The target is a cadherin domain of human protocadherin Fat 4: SLNSYSTSLMENLPVGSTVLVFNVTDADDGINSQLTYSIASGDSLGQFTVDKNGVLKVLKALDRESQSFYNLVVQVHDLPQIPASRFTSTAQVSIILLDVNDNPPTF

The starting binder is a 125-residue nanobody, numbered sequentially rather than by an antibody scheme: QVQLQESGGGTVQPGGSLKLSCSAAPEITSRINSMGWFRQAPGQEREFVAGINFYGDYTYYADSVKGRFTISRDNAMNAVYLQMNSVKAEDTAVYYCAAAPAYGISTTDGGYIYWGQGTQVTVSS

This is the structural model for those sequences.
């Protein structure tokens, strides 16, 4: 894996919200319309999804008490050939969930 | 042309304060949902400083600046600010503003698609 992302989210981020967009690896080429994204590991409860445009989104309501940290492995493959296509890339995404009060004023 | 523009850099004494500003060009303001600051000292890799998401204005800070720097934004001005207090010599760097369509506050540059040209901050006595 050559790409590593770290991001933080508030636990109250609504279902459907964009967490991260992966398309930066091919910005110079424009669009790789034949790519397939998947979350290979790190999300056993299915809290996230990646759409065909490489947008990582919240799929189920987040709960910091249930799980406050995710280390996702996201794979990108050429469509819809054998999984070991010439272009296969991985991204590691570390996600830390913040309490909605993580920015409290100092008393 | 220039999608993000930083300003406010300069020279400041140790222990002093400085406020950086970043303005987003009108053509991208509807497409961004988070912004952040990165910095790069000579000979070092660019590193995350602070970020803010546009859903509830939640903030996230690198450990090295937590408690000293504050990120904030002004919807009416399409601007994001970095208030730098109690500055130290190790804060000397070029500071870059970055923006993304995502609500996640990425601490890695790959999470951002718009970048400014940078503004120099120099901490010297």

The site centres on the target strand carrying Tyr5 to Met10. The binder's CDR3 runs alongside it, pairing backbone to backbone with target Ser6 and Ser8, and reaches across to target Thr18 and Leu20. CDR2 lays tyrosines over a largely hydrophobic target patch around Met10, Leu13 and Leu98. All structures and binding outcomes here are computed, and none has been measured. Each trial mutates the best design so far, called the reference, and is judged against it.

Trial 1 puts tyrosine in place of Ile105 and alanine in place of Gly110, both in CDR3. Put simply, the pair is predicted to make the binder hold less tightly. Ile105 hydrogen-bonds through its backbone to target Thr7 and Ser8, while Gly110 only grazes target Tyr5. The variant cannot be placed reliably, so its contacts are unknown, but an aromatic ring may be awkward within the strand pairing.

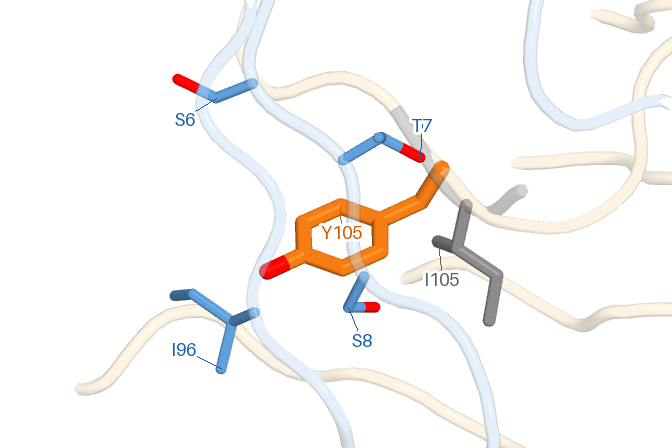
Tyrosine in place of Ile105, overlaid on the earlier pose by target Thr7 and Ser8, with the old side chain gray, the new one orange and target residues blue. Each close-up shows one of several predicted models, with close polar atoms joined by dashes; the text goes by what most predictions agree on, which may be fewer bonds.

The variant in trial 2 has leucine in place of Ala102 and asparagine in place of Ser106, and its predicted affinity falls below the reference. In CDR3, Ala102 rests against target Thr18 and Leu20, and Ser106 bonds to the backbone of target Ser6. Both replacements are larger and could crowd the loop, though there is no dependable model to confirm it.

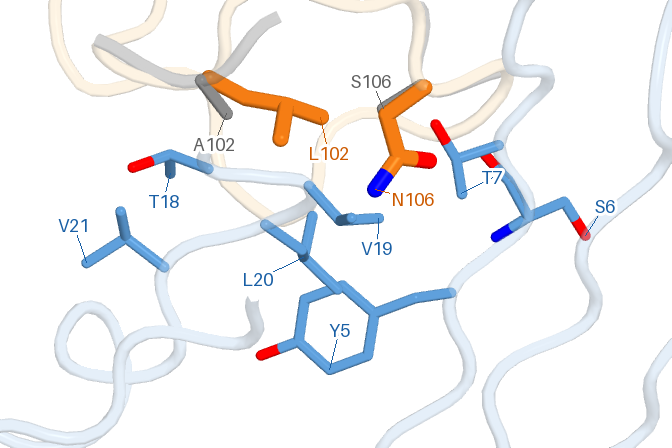
Leucine in place of Ala102 and asparagine in place of Ser106, overlaid on the earlier pose by target Ser6, Thr18 and Leu20.

Compared with the reference, the trial 3 binder, with alanine in place of Gly104 and arginine in place of Thr107, shows a computed loss of affinity. Gly104 lies lightly between the target's Thr7 and Val19 strands, and Thr107 holds target Ser6 through both backbone and side chain. The new arrangement is uncertain, but arginine is unlikely to reproduce threonine's short-range hydroxyl bond.

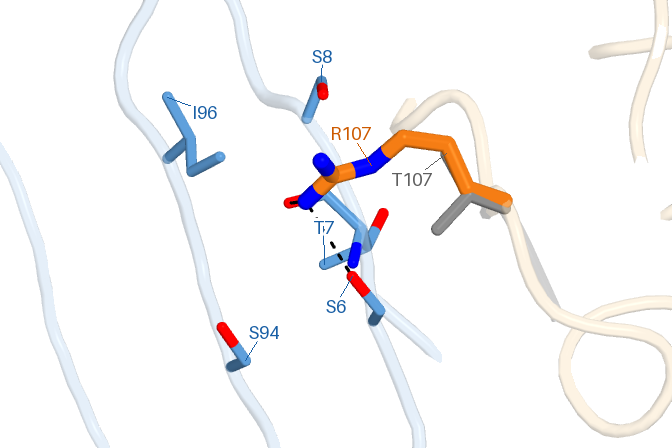
Arginine in place of Thr107, with target Ser6, Thr7 and Ile96.

Trial 4, with lysine in place of Tyr55 and valine in place of Tyr112, leaves predicted affinity diminished. Tyr55 in CDR2 covers target Met10, Leu13 and Pro14, whereas Tyr112 in CDR3 has no lasting contact. No clear binding mode emerges. A charge beside that hydrophobic patch could be costly, or Tyr112 may help support its own loop.

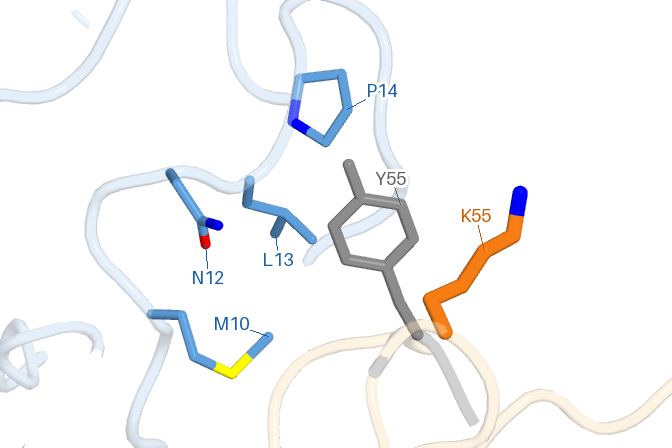
Lysine in place of Tyr55, overlaid on the earlier pose by target Met10, Leu13 and Pro14.

After trial 5 puts arginine in place of Gly104 and lysine in place of Gly111, modelled binding is weaker. Both CDR3 glycines just brush the target, the first around Leu9 and Val19, the second at Tyr5 and Leu20. Long cationic side chains plausibly suit these rather nonpolar surroundings poorly, although where they end up is unresolved.

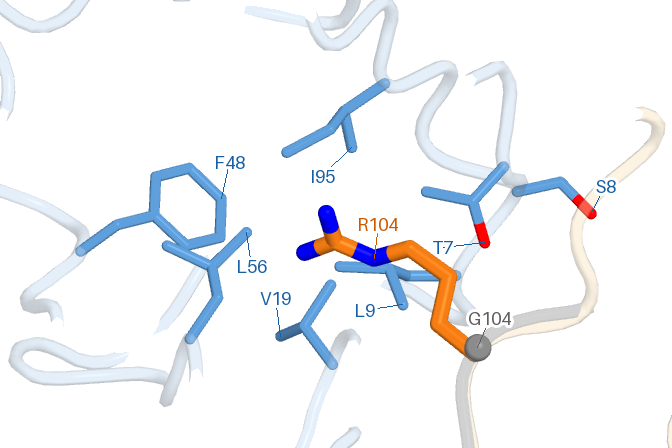
Arginine in place of Gly104, overlaid on the earlier pose by target Thr7, Leu9 and Val19.

If the binder takes arginine in place of Tyr58 and alanine in place of Thr108, as in trial 6, binding is expected to go down. Tyr58 in CDR2 leans on target Met10 and Val100. Thr108 in CDR3 sits against target Tyr5 and Ser6 and bonds to the latter's backbone. The variant has no trustworthy pose, and losing either the ring or the threonine hydroxyl could be responsible.

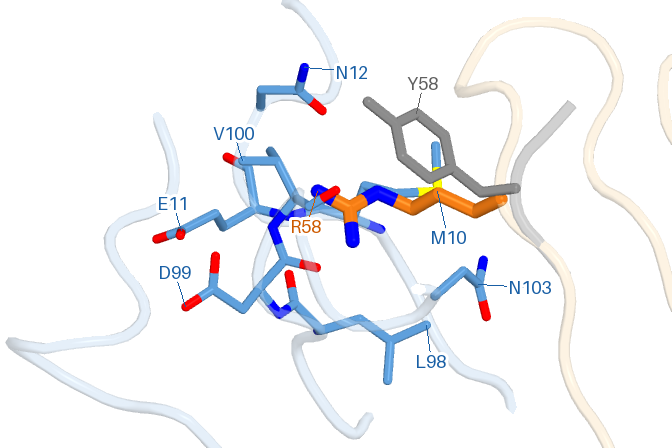
Arginine in place of Tyr58, overlaid on the earlier pose by target Met10 and Val100.

Trial 7 puts histidine in place of Tyr103 and glutamate in place of Asp109, and these CDR3 mutations are predicted to make the binder stick more tightly. Histidine keeps the tyrosine's contact with target Leu13 and its backbone pairing with target Thr18, and adds packing against target Ser17. A smaller polar ring may fit this target loop better. Position 109 makes no steady contact before or after, though an indirect contribution is possible, and binder Tyr58 loses touch with target Val100. Both mutations enter the reference.

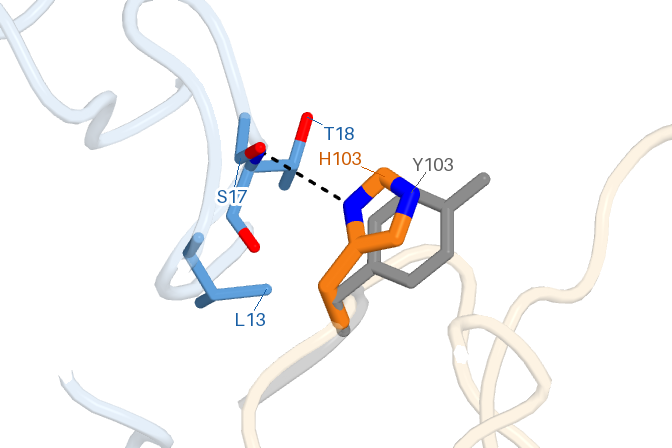
Histidine in place of Tyr103, with target Leu13, Ser17 and Thr18.

The trial 8 variant carries arginine in place of Ser106 and proline in place of Thr107, and computed affinity drops sharply. Both original residues hydrogen-bond to the backbone of target Ser6, Thr107 through its own main chain. Proline has no amide hydrogen and restricts the backbone, so it may break that pairing. With no credible complex to inspect, arginine's bulk remains a suspect too.

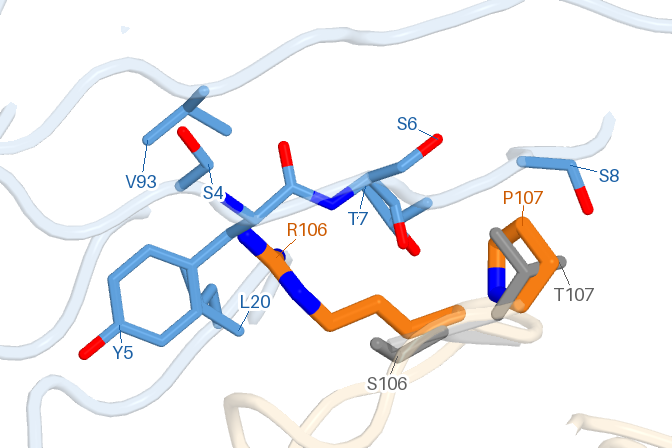
Arginine in place of Ser106 and proline in place of Thr107, overlaid on the earlier pose by target Tyr5, Ser6 and Thr7.

Against the reference, the trial 9 binder, with threonine in place of Tyr58 and proline in place of Thr107, shows a large predicted loss of affinity. Tyr58 now lies on target Met10 and Leu98, which threonine is probably too short to span. Proline again threatens the pairing with target Ser6, but the variant's placement is uncertain and the two effects cannot be separated.

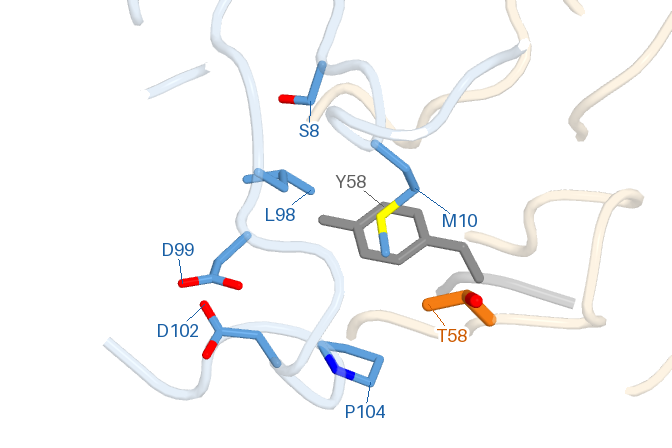
Threonine in place of Tyr58, with target Ser8, Met10 and Leu98.

Trial 10, with arginine in place of both Pro101 and Thr108, leaves modelled affinity greatly diminished. These CDR3 residues meet the target at separate points, Pro101 on target Val21 and Thr108 on target Tyr5 and Ser6. The variant finds no convincing position, perhaps because long, flexible, charged side chains replace compact ones that seat the loop.

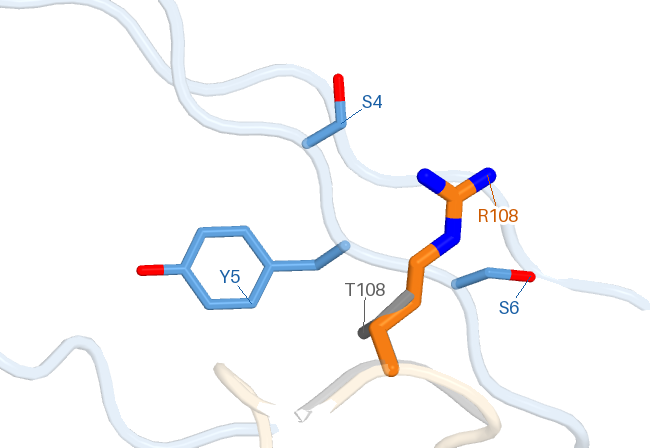
Arginine in place of Thr108, overlaid on the earlier pose by target Ser4, Tyr5 and Ser6.

With leucine in place of Tyr58 and threonine in place of Ile105 in trial 11, predicted binding is much weaker. The new contacts cannot be read with confidence. Leucine stays hydrophobic but may not cover target Met10 and Leu98 as a flat ring does. Threonine could in principle keep Ile105's backbone bonds to target Thr7 and Ser8, so those bonds do not explain the loss.

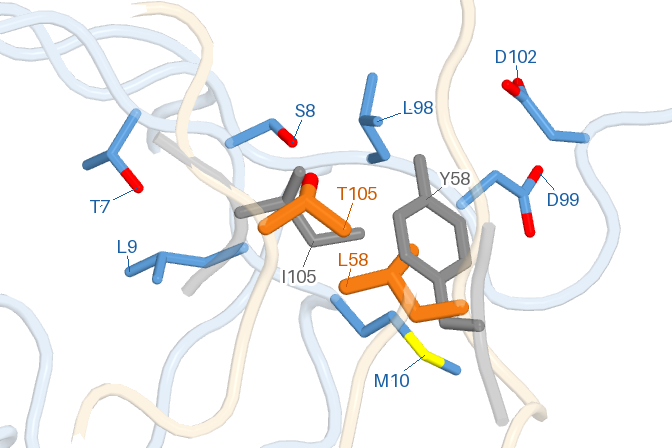
Leucine in place of Tyr58 and threonine in place of Ile105, overlaid on the earlier pose by target Ser8, Met10 and Leu98.

If histidine goes in place of Asp57 and threonine in place of Gly104, as in trial 12, binding is expected to go up. Where glycine hardly touched, Thr104 hydrogen-bonds to target Thr7 and the backbone of target Val19, and nestles against target Leu9 and Val19. Its hydroxyl and methyl seem well matched to this partly polar, partly greasy gap between strands. In CDR2, His57 skims target Thr106, where aspartate had no stable contact.

Elsewhere, binder Tyr58 gains a bond to the backbone of target Ser8, and the backbone of binder Ser106 gains one to target Thr7. Binder Ala102 and His103 lose their packing on target Thr18 and Leu13, respectively. The contacts point toward the threonine without isolating it, and both mutations are carried forward.

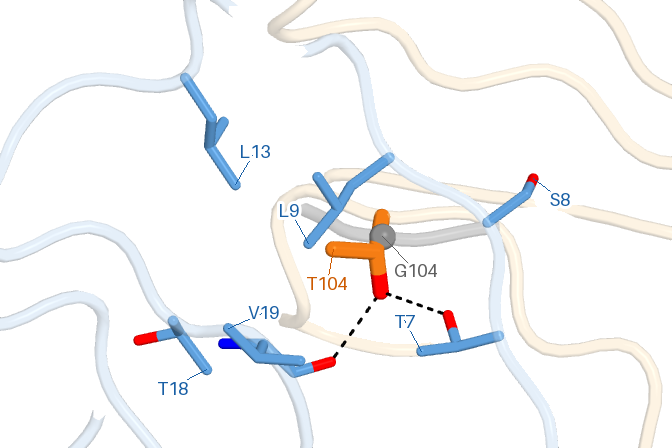
Threonine in place of Gly104, with target Thr7, Leu9 and Val19.

Trial 13 puts arginine in place of His103 and aspartate in place of Gly111, which is predicted to make the binder hold far less tightly. His103 lies against target Ser17 and engages the backbone of target Thr18 through both ring and main chain. Arginine may not match that geometry, and aspartate would bring charge near target Tyr5 and Leu20, though the modelled complex is too uncertain to show either.

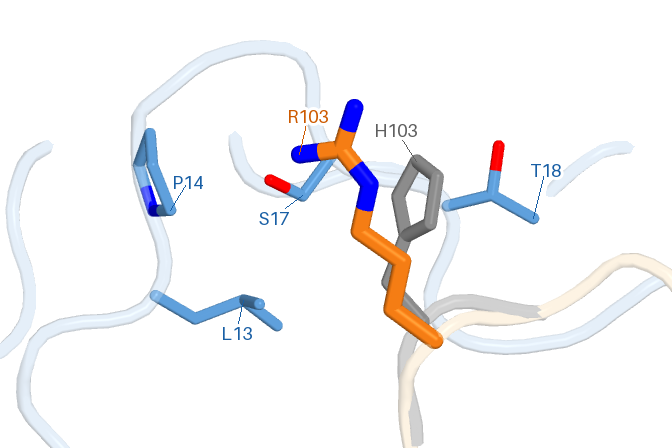
Arginine in place of His103, overlaid on the earlier pose by target Leu13, Ser17 and Thr18.

The trial 14 variant has glycine in place of both His57 and Ala102, and its computed affinity is far below the reference. His57 only skims target Thr106, and Ala102 now just brushes target Thr18 to Leu20, so the contacts do not explain so large a drop. The variant lacks a well-defined pose, and added flexibility in CDR2 and CDR3 is one possible cause.

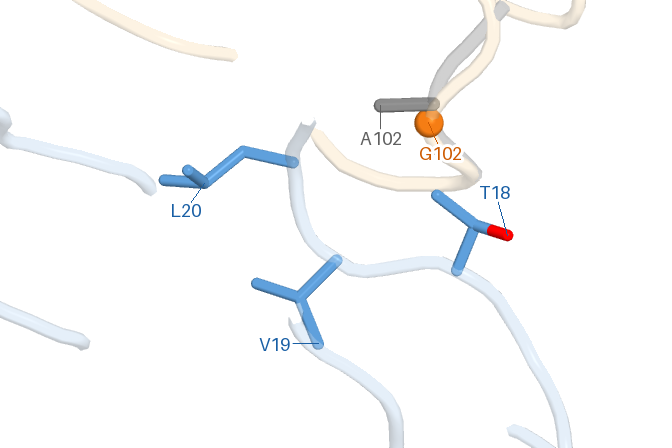
Glycine in place of Ala102, with target Thr18, Val19 and Leu20.

Compared with the reference, the trial 15 binder, with asparagine in place of Tyr55 and proline in place of Ser106, shows a predicted gain in affinity. Position 106 trades hydrogen bonds to target Ser6 and Thr7 for packing against target Leu20, and binder Thr104 settles onto target Thr7. Proline may offer a compact nonpolar surface and a stiffer loop, which asparagine and arginine there could not. Asn55 gives up the tyrosine's contacts with target Leu13 and Pro14, so these appear dispensable here. Both mutations join the reference.

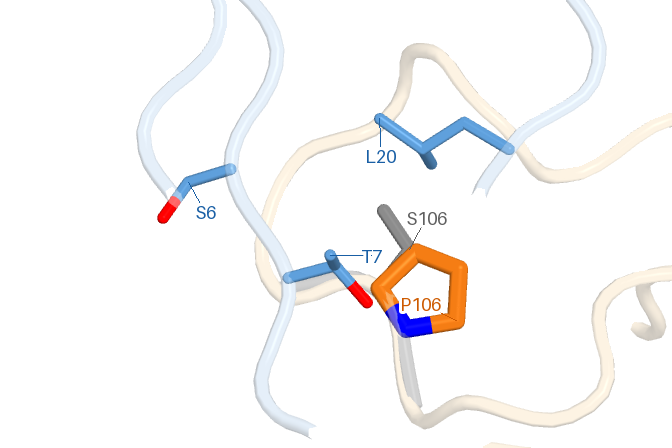
Proline in place of Ser106, with target Ser6, Thr7 and Leu20.

Trial 16, with threonine in place of His57 and glycine in place of Tyr58, leaves predicted affinity reduced. Position 57 has no persistent contact in either design. Tyr58, however, bonds to the backbone of target Ser8 and lies across target Met10, Leu98 and Asn103. Glycine keeps none of this, which is the likelier source of the loss.

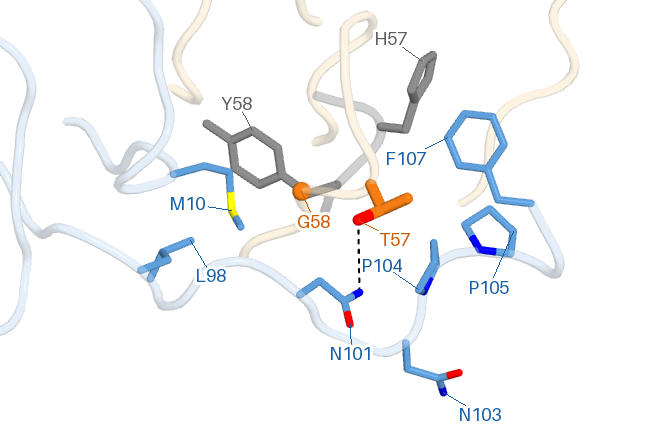
Threonine in place of His57 and glycine in place of Tyr58, with target Met10, Leu98 and Asn103.

After trial 17 puts phenylalanine in place of Tyr58 and leucine in place of Thr107, computed binding is weaker. Phe58 still covers target Met10 and Leu98 but loses the bond to target Ser8 and the contact with target Asn103. Leu107 retains the backbone pairing with target Ser6, exchanging threonine's side-chain bonds for packing on target Ser6 and Thr7. Although binder Ile105 gains a backbone bond to target Ser8, the result suggests that at least one of the lost hydroxyls matters.

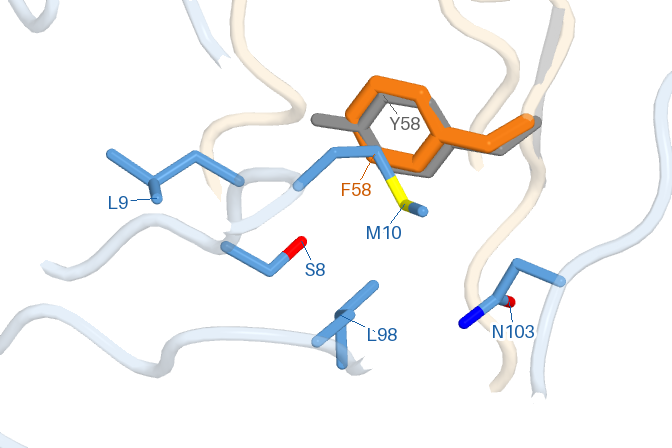
Phenylalanine in place of Tyr58, with target Ser8, Met10, Leu98 and Asn103.

If the binder takes valine in place of Ile105 and leucine in place of Thr108, as in trial 18, binding is expected to fall steeply. Leucine cannot supply threonine's side-chain bond to the backbone of target Ser6 and may crowd target Tyr5. Valine should still permit main-chain bonds to target Thr7 and Ser8, but without a reliable structure its smaller size cannot be dismissed.

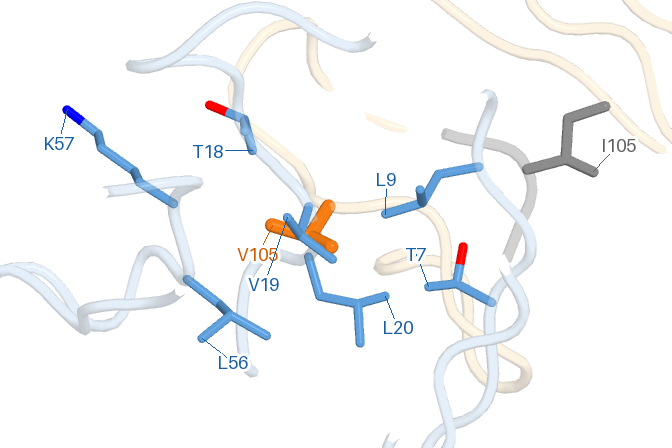
Valine in place of Ile105, overlaid on the earlier pose by target Thr7, Leu9 and Val19.

Trial 19 puts phenylalanine in place of His57 and tryptophan in place of Tyr60, both in CDR2, and the binder is predicted to stick less tightly. Phe57 reaches target Pro105, where histidine had no steady partner, and Trp60 rests on target Ser8 and Leu98 just as tyrosine did. The contacts do not account for the loss.

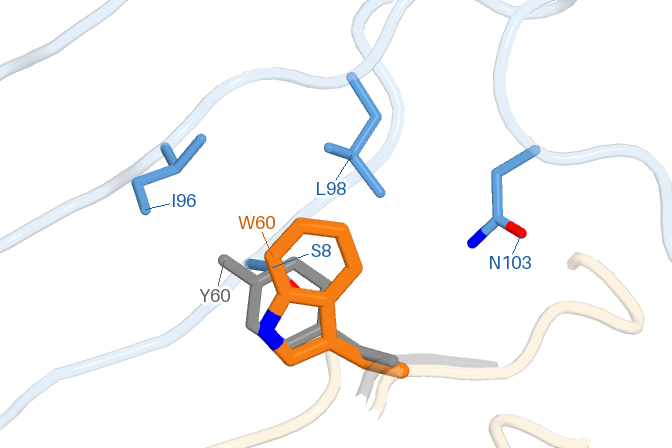
Tryptophan in place of Tyr60, with target Ser8, Ile96 and Leu98.

The best design overall is the one from trial 15, carrying Asn55, His57, His103, Thr104, Pro106 and Glu109. It is predicted to bind far better than the starting nanobody, with moderate confidence in the modelled interface.

Its sequence is: QVQLQESGGGTVQPGGSLKLSCSAAPEITSRINSMGWFRQAPGQEREFVAGINFNGHYTYYADSVKGRFTISRDNAMNAVYLQMNSVKAEDTAVYYCAAAPAHTIPTTEGGYIYWGQGTQVTVSS

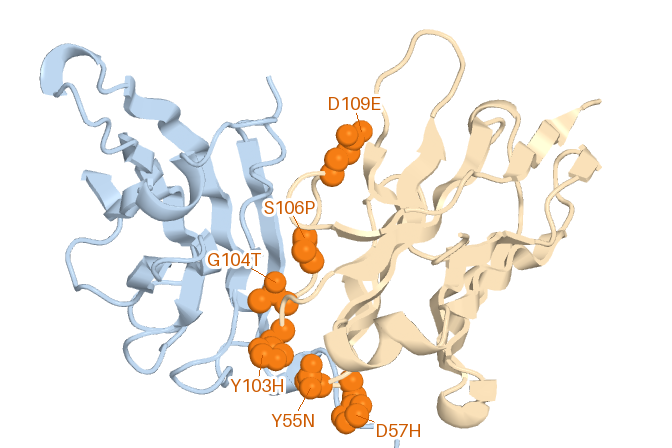
The whole final complex, with the target pale blue, the binder pale orange and side chains that differ from the start as orange spheres.

For this target, the predictions favor a CDR3 whose backbone pairs with target Thr18, Ser8 and Ser6 through binder positions 103, 105 and 107. The preferred side chains are compact: histidine at 103 beside target Ser17, threonine at 104 bridging target Thr7 and Val19, isoleucine retained at 105, prolines at 101 and 106 against target Val21 and Leu20, and threonines at 107 and 108 offering hydroxyls to target Ser6. In CDR2 they favor tyrosines at 58 and 60 over target Leu98, with Tyr58 also covering target Met10 and bonding to the backbone of target Ser8.

They disfavor arginine or lysine along the contact surface, proline at binder position 107, glycine substitutions in the loops, and loss of the hydroxyls at binder positions 58, 107 and 108. Because every mutation was tested with a partner, each of these single-position preferences remains an inference.